Shaping an antibody interface with a Pseudomonas DUF3077 protein

A lone cysteine lies on the helical, glutamate-rich face of the target, a DUF3077 domain-containing protein from Pseudomonas. The binder is an antibody Fv. All structures and changes in binding described here come from computation, and none has been checked by experiment.

Target sequence: MFTVKPDIKIEDALVLASEYLSCAAATAYETADNSTLEFRPLARSVVHQIEAARALVEASVAKLEEKYKAP

Starting design: VH: EVQLVESGGGLVQPGGSLRLSCAASEFTDSPHSMSWVRQAPGKGLEWVSVILAIEYTNYADSVKGRFTISRDSSKNTLYLQMNSLRAEDTAVYYCARAERFFTLEYWGQGTLVTVSS VL: DIQMTQPPSPLFASVGDRVTITCRASQSISNYLAWYQQKPGKAPKLLIYKASSLQSGVPSRFSGSGSETEFTLTISSLQPDDFATYYCQQLKRIPFTFGQGTKVEIK

Computed backbone of the complex, before any changes:
Amino acid sequence: MFTVKPDIKIEDALVLASEYLSCAAATAYETADNSTLEFRPLARSVVHQIEAARALVEASVAKLEEKYKAP
Amino acid sequence: EVQLVESGGGLVQPGGSLRLSCAASEFTDSPHSMSWVRQAPGKGLEWVSVILAIEYTNYADSVKGRFTISRDSSKNTLYLQMNSLRAEDTAVYYCARAERFFTLEYWGQGTLVTVSS
Amino acid sequence: DIQMTQPPSPLFASVGDRVTITCRASQSISNYLAWYQQKPGKAPKLLIYKASSLQSGVPSRFSGSGSETEFTLTISSLQPDDFATYYCQQLKRIPFTFGQGTKVEIK
């Protein structure tokens, strides 16, 4: 069972979320490729939603890393 | 620092089987993906198999149905079971651990598998 | 499957040269592209992740650029330690395929 530590740093939480979203994207592509014609549009919608969330998390991590480089 | 050490390579006849092991030097609770990558003598890198952090496995078409990737988290060990081996499977086999974005940050030294009569 | 294409090897260069190595994907991979360096008898070493991000401990003379289907690894001033084979790998979709490699050799 997945749980989030109460004292987790936001940077660590986002990096972990990025890992889960990367896995979700990889498996969602597999799901879409193996879906029947009836369900394929829905499966592709899931891929798009995951990729959008992944992009937002990756951008957020990048902005945080940029912040810690500046004096 | 993570160190990966492969073992189990050797000479085997076509149709034979081998099991490769990849021992990690450090235990980690962090979810991570691991891969097998091979390199035939004088050739480039070829992706063979992955086990994702979420335990989903997949294989290159050239080995699908013959090779099985697995891991035992209690022993920090990755395995590649290779069955029905062919001459074209002759290669150095690397295990590798991915951190972010599936990028292979840590690599073992490789173990040689030779398949010949 | 996504095919990754690198120019024919070898690429001849002299110390101090600016070296560019290209990698083309058969379909868009966004920026999910890694570059590796490999020397004879050694395991590959990660240089660049996410197309343009420099891995910790890698000299700043290495840089990556590109997105979608066209990617470039640049060595701004080639050093003796940089004669090696360079591989790109796409990491958007399983199978995570490699390019065939580009060997940089002394001119």
């Amino acid at each position: 069972m997945f749980t989030v530590k109460p004292d987790i740093k936001i940077e660590d939480a986002l990096v972990l979320a990025s890992e889960y979203l990367s896995c979700a994207a990889a498996t969602a592509y597999e799901t879409a490729d193996n879906s029947t014609l009836e369900f394929r549009p829905l499966a592709r919608s899931v891929v798009h939603q995951i990729e959008a969330a992944r992009a937002l998390v990756e951008a957020s991590v990048a902005k945080l890393e940029e912040k810690y480089k500046a004096p | 620092e993570v160190q990966l050490v492969e073992s189990g390579g050797g000479l085997v006849q076509p149709g034979g089987s081998l099991r490769l092991s990849c021992a990690a030097s450090e235990f980690t609770d962090s979810p991570h993906s691991m891969s097998w990558v091979r390199q035939a003598p004088g050739k480039g890198l070829e992706w063979v198999s992955v086990i994702l952090a979420i335990e989903y496995t997949n294989y290159a078409d050239s080995v699908k149905g013959r090779f099985t990737i697995s891991r035992d988290s209690s022993k920090n060990t990755l395995y590649l079971q290779m069955n029905s081996l062919r001459a074209e499977d002759t290669a150095v086999y690397y295990c590798a651990r991915a951190e972010r974005f599936f990028t292979l940050e840590y690599w073992g030294q490789g173990t040689l598998v030779t398949v010949s009569s | 499957d996504i095919q990754m294409t690198q120019p024919p090897s070898p690429l001849f260069a002299s110390v101090g040269d600016r070296v560019t190595i290209t990698c083309r994907a058969s379909q868009s991979i966004s920026n999910y592209l890694a570059w590796y360096q490999q020397k004879p008898g050694k395991a590959p070493k990660l240089l660049i992740y996410k197309a343009s991000s420099l891995q910790s401990g890698v000299p700043s003379r290495f840089s990556g650029s590109g997105s979608e289907t066209e990617f470039t690894l640049t060595i701004s001033s080639l050093q003796p330690d940089d004669f090696a084979t360079y591989y790109c790998q796409q990491l958007k979709r399983i199978p995570f395929t490699f390019g065939q490699g580009t060997k940089v050799e002394i001119k």

Numbering is sequential along each chain, rather than by an antibody scheme. Binder residues carry VH or VL, and all others belong to the target. Each variant is built on and compared with the reference, the best design so far.

What follows from VH S30R, VH F102H and VL L54D?

Prediction: The variant outperforms the starting design in silico and becomes the reference. In CDR-H1, VH Arg30 forms a salt bridge with Asp12, where serine had no steady partner. In CDR-H3, VH His102 trades phenylalanine's packing against Ser22, Cys23 and Ala26 for a hydrogen bond to Ser22. VL position 54 makes no lasting contact either way. The binder shifts, leaving Thr27 and Glu30 and gaining Val15 and Glu19, so no single mutation can take the credit.

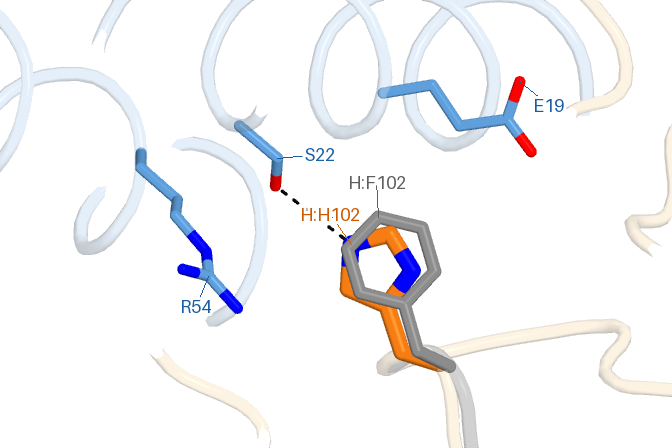
VH F102H near Glu19, Ser22 and Arg54, with the old binder laid onto the new pose, the old side chain gray, the new one orange and target residues blue. These views use one predicted model apiece and draw its polar contacts as dashes; a bond that most other predictions lack is treated as absent in the text.

How do VL Y32A and VL R93K fare?

Prediction: The pair is disfavored by the calculation. VL Tyr32 in CDR-L1 rests against Arg54, and VL Arg93 in CDR-L3 against Tyr29. Neither replacement holds a steady contact, suggesting that the broad ring and guanidinium group supply useful packing surface.

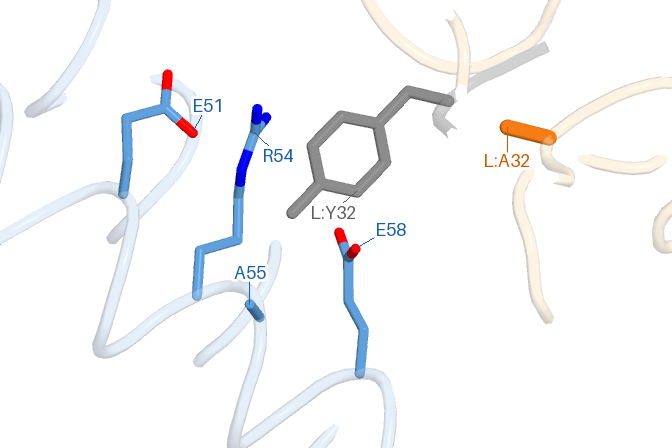
VL Y32A beside Glu51, Arg54, Ala55 and Glu58.

What about VH R30S, VH R100P and VL K92L?

Prediction: This combination is expected to be severely damaging. Salt bridges from VH Arg30 to Asp12, VH Arg100 to Glu65 and VL Lys92 to Glu51 disappear, and the binder moves. The proline meets Val15 and the leucine meets Tyr29, apparently a poor exchange on so acidic a surface.

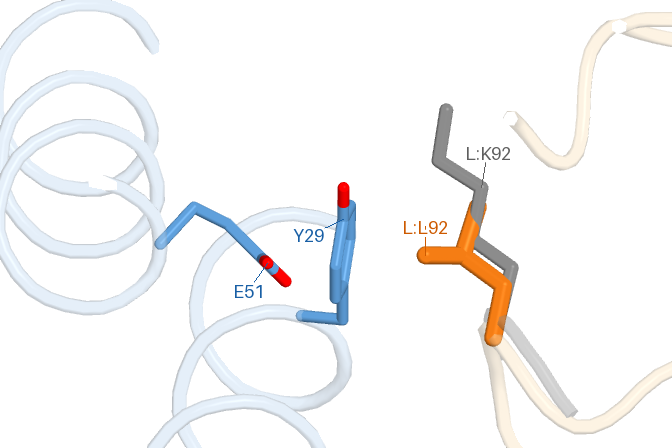
VL K92L near Tyr29 and Glu51, with the old binder laid onto the new pose.

What happens with VH R100K and VL K92F?

Prediction: The calculation favors this variant, and both mutations are carried forward. VH Lys100 keeps arginine's contact with Val61 and salt bridge to Glu65, and also pairs with Glu11. VL Phe92 replaces a salt bridge to Glu51 with packing, while its backbone still bonds to Arg54. The added charge pair, the aromatic surface or both may be responsible.

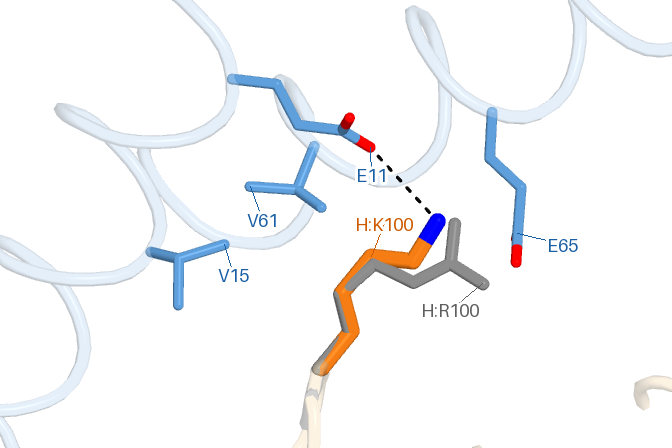
VH R100K among Glu11, Val15, Val61 and Glu65.

How do VH P31L and VL R93I compare with the reference?

Prediction: They underperform in silico. VH Pro31 nestles against Asp12, Val15 and Leu16, whereas leucine holds none of them. VL Ile93 retains Tyr29 and swaps Ala26 for Ala25. The bridge from VH Lys100 to Glu11 also goes, so a looser hold on that end of the helix may explain the result.

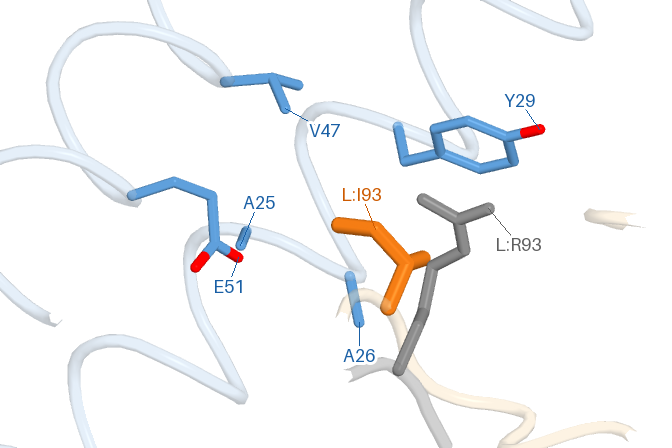
VL R93I near Ala25, Ala26, Tyr29 and Glu51.

What is the effect of VH L52I with VL R93Y?

Prediction: The variant is strongly disfavored. In the reference, VH Leu52 in CDR-H2 lies against Glu19, and VL Arg93 against Ala26 and Tyr29. The variant cannot be placed reliably on the target, leaving no new contacts to interpret.

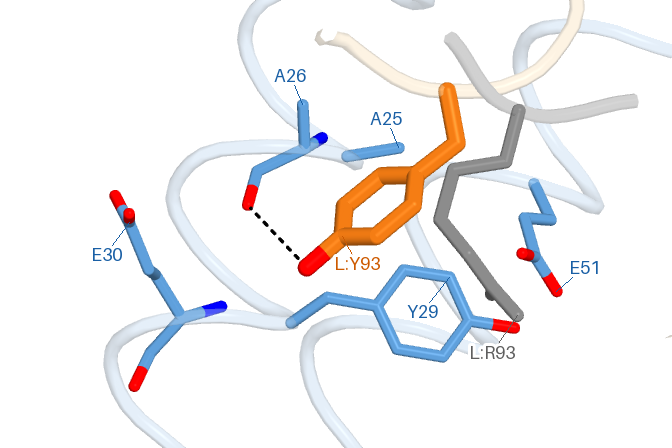
VL R93Y with Ala26, Tyr29, Glu30 and Glu51.

Where do VH S33P, VH I54L and VH F101L lead?

Prediction: The design underperforms badly in silico. Beforehand, VH Ser33 grazes Glu19, VH Ile54 contacts Glu19 and Tyr20, and VH Phe101 covers Glu58, Val61 and Ala62. Proline could strain its loop and the leucines could fit less closely, but no dependable pose emerges to test either idea.

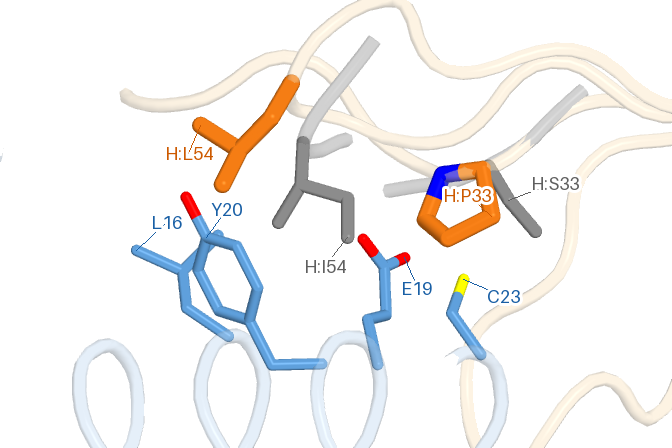
VH I54L and VH S33P near Leu16, Glu19, Tyr20 and Cys23, with the variant laid onto the earlier design's pose.

What if VL Y32K accompanies VL R93K?

Prediction: The computed effect is very damaging. VL Lys32 gains a salt bridge to Glu58 but gives up tyrosine's packing on Arg54, while VL Lys93 lets go of Ala26 and Tyr29. CDR-H3 also loses contacts with Ser22, Glu58 and Glu65. A new charge pair seems insufficient to offset these losses.

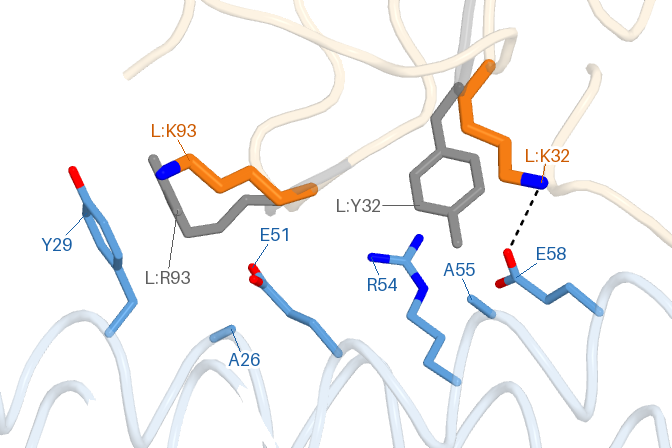
VL Y32K and VL R93K near Ala26, Tyr29, Arg54 and Glu58.

How does the design respond to VH I54P, VL Y32Q and VL F92Y?

Prediction: The calculation heavily disfavors the set. VH Pro54 still meets Tyr20 but loses isoleucine's packing and backbone hydrogen bond with Glu19, consistent with proline lacking an amide hydrogen. VL Gln32 leaves Arg54 to bond with Glu58, and VL Tyr92 adds a hydrogen bond to Glu51. Exposed hydrogen bonds compete with water, so these gains may be worth little.

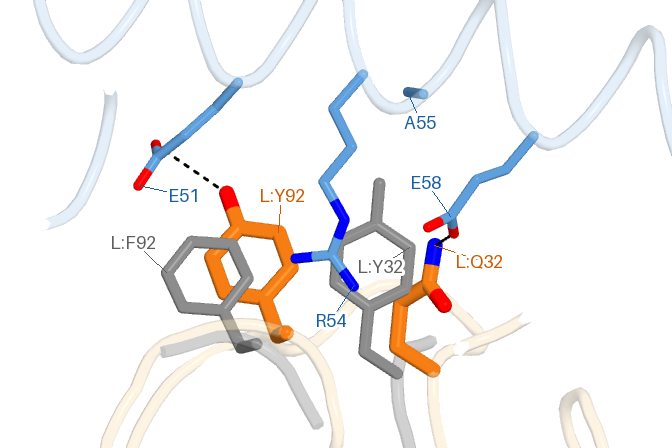
VL F92Y and VL Y32Q beside Glu51, Arg54, Ala55 and Glu58.

What comes of restoring starting residues through VH R30S and VL F92K?

Prediction: This variant underperforms by a wide margin. VL Lys92 regains its salt bridge to Glu51 but lacks phenylalanine's packing and the backbone bond to Arg54. VH Arg30 only brushes Glu11 and Asp12 in this reference, and serine finds no partner. The binder slides toward Cys23 and Thr27, and the accompanying loss of CDR-H2 contacts with Glu19 may contribute.

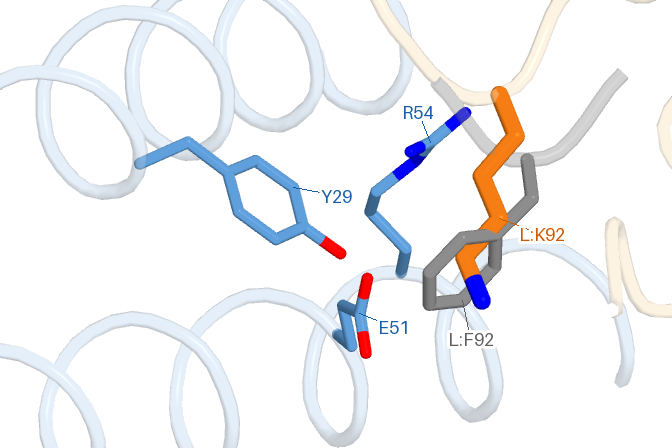
VL F92K near Tyr29, Glu51 and Arg54.

What do VH L52F and VH E99D bring?

Prediction: The pair is computed to be advantageous and joins the reference. VH Phe52 keeps leucine's contact with Glu19 and extends to Cys23, whose sulfur is a plausible partner for an aromatic ring. VH position 99 only skims Val15 with either acid. Elsewhere, VL Arg93 pairs with Glu51 and VL Ile94 meets Ala26. The ring offers a visible explanation, but neither mutation is tested alone.

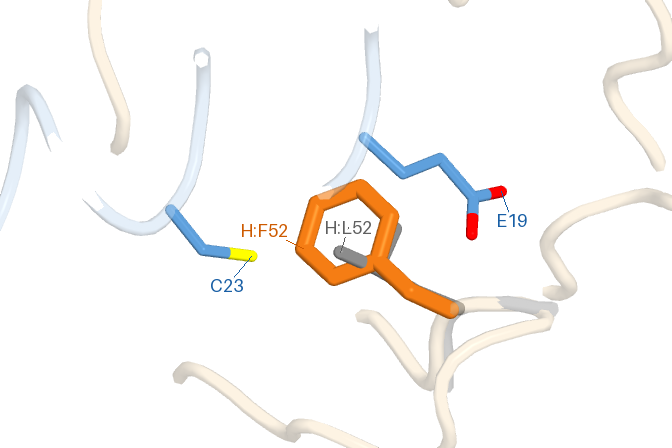
VH L52F beside Glu19 and Cys23.

How do VH S33F and VH I54E perform?

Prediction: They are sharply disfavored. VH Phe33 packs against Glu19 and Cys23 where serine hardly reached, but VH Glu54 loses isoleucine's hold on Glu19 and Tyr20, perhaps through repulsion between the acids. VH Arg30 also abandons Glu11 and Asp12 for Glu19.

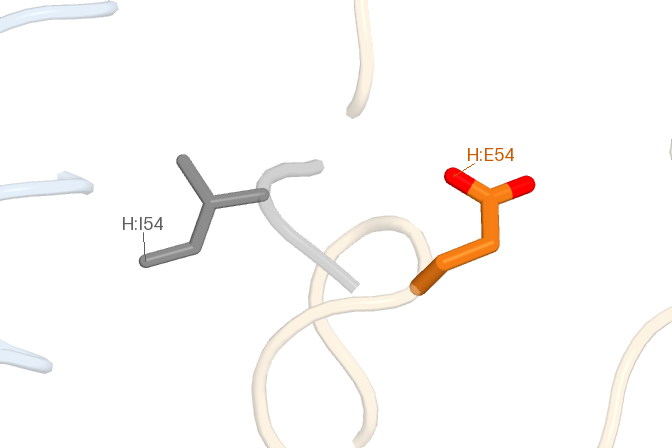
VH I54E, with the old binder laid onto the new pose and no target residue close enough to draw.

What results from VH R30E, VH F52K and VH K100I?

Prediction: The mutations are expected to be highly damaging. In the reference, VH Arg30 now bridges to Glu11 and Asp12, VH Phe52 covers Glu19 and Cys23, and VH Lys100 pairs with Glu11 and Glu65. Reversing one charge and removing another probably suits these acids poorly, although the variant has no trustworthy pose to confirm it.

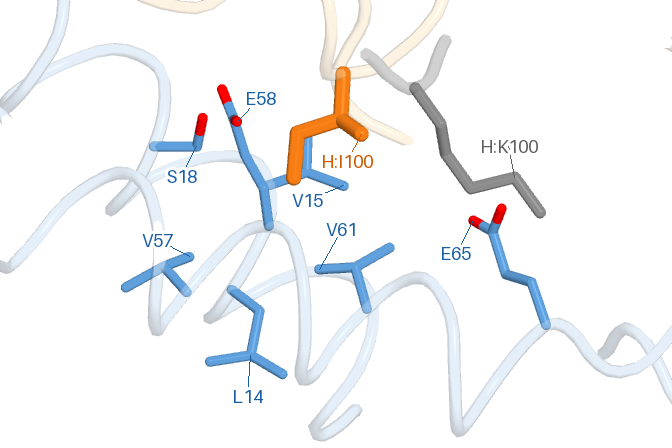
VH K100I near Val15, Ser18, Val61 and Glu65.

And VH P31Y, VH K100I and VL R93V together?

Prediction: They greatly underperform in silico. VH Tyr31 keeps proline's partners. VH Ile100 retains Val61 and gains Val15 and Ser18, but cannot form lysine's salt bridges. VL Val93 keeps Tyr29 and loses Glu51. As the binder shifts, VH Arg30 loses its bridges to Glu11 and Asp12 too, suggesting that extra packing does not replace charge pairing here.

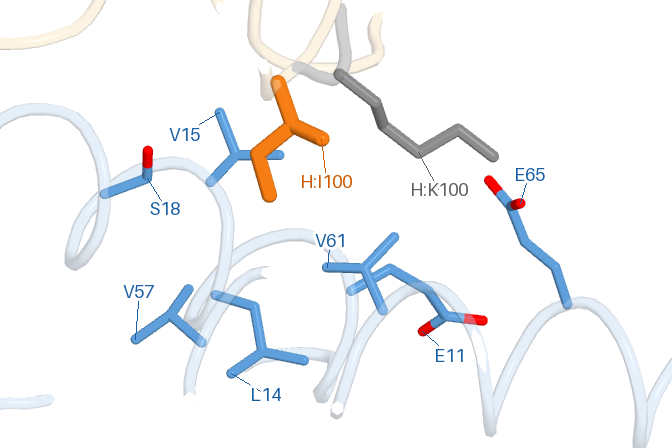
VH K100I among Glu11, Val15, Ser18, Val61 and Glu65.

What changes with VH F101W and VL R93V?

Prediction: The calculation strongly disfavors the variant. VH Trp101 touches Glu58 and Val61 but, despite its size, misses phenylalanine's contact with Ala62. VL Val93 again keeps Tyr29 without bridging to Glu51. The hydrogen bond from VL Tyr49 to Glu65 also disappears, so the larger ring may disturb its neighbors.

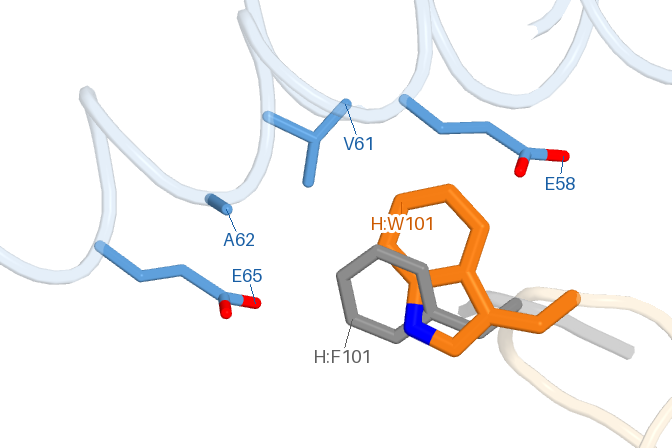
VH F101W beside Glu58, Val61, Ala62 and Glu65.

The best design overall carries VH S30R, L52F, E99D, R100K and F102H, with VL L54D and K92F. It far outperforms the starting design in silico, and its interface is predicted with confidence.

Final design: VH: EVQLVESGGGLVQPGGSLRLSCAASEFTDRPHSMSWVRQAPGKGLEWVSVIFAIEYTNYADSVKGRFTISRDSSKNTLYLQMNSLRAEDTAVYYCARADKFHTLEYWGQGTLVTVSS VL: DIQMTQPPSPLFASVGDRVTITCRASQSISNYLAWYQQKPGKAPKLLIYKASSDQSGVPSRFSGSGSETEFTLTISSLQPDDFATYYCQQLFRIPFTFGQGTKVEIK

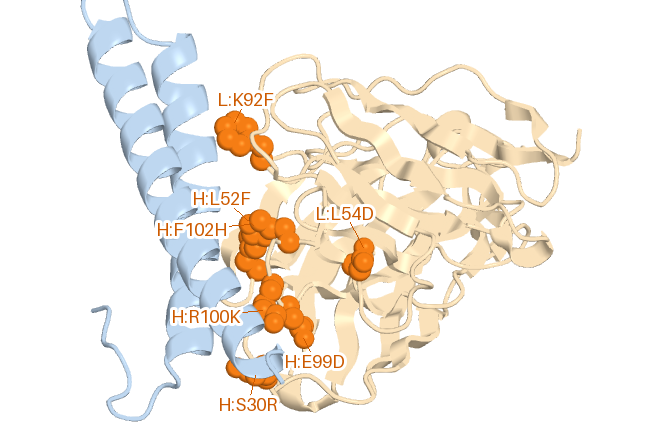
The whole final complex, with the target pale blue, the binder pale orange and side chains that differ from the start as orange spheres.

The predictions favor positive side chains facing particular acids: VH Arg30 at Glu11 and Asp12, VH Lys100 between Glu11 and Glu65, and VL Arg93 at Glu51, where it also rests on Tyr29. They favor aromatic packing from VH Phe52 over Glu19 and Cys23, VH Phe101 over Glu58, Val61 and Ala62, VL Tyr32 against Arg54 and VL Phe92 against Glu51. Compact VH Pro31 by Val15 and Leu16, nonpolar VH Ile54 with its backbone bond to Glu19, and polar VH His102 at Ser22 round out the interface.

Since mutations always come in groups, each preference is an inference. The calculations argue against removing those positive charges, replacing VL Tyr32, resizing VH Phe101, or putting proline or an acid at VH position 54. They favor added contacts that preserve the hold on Glu19, Arg54 and Glu65.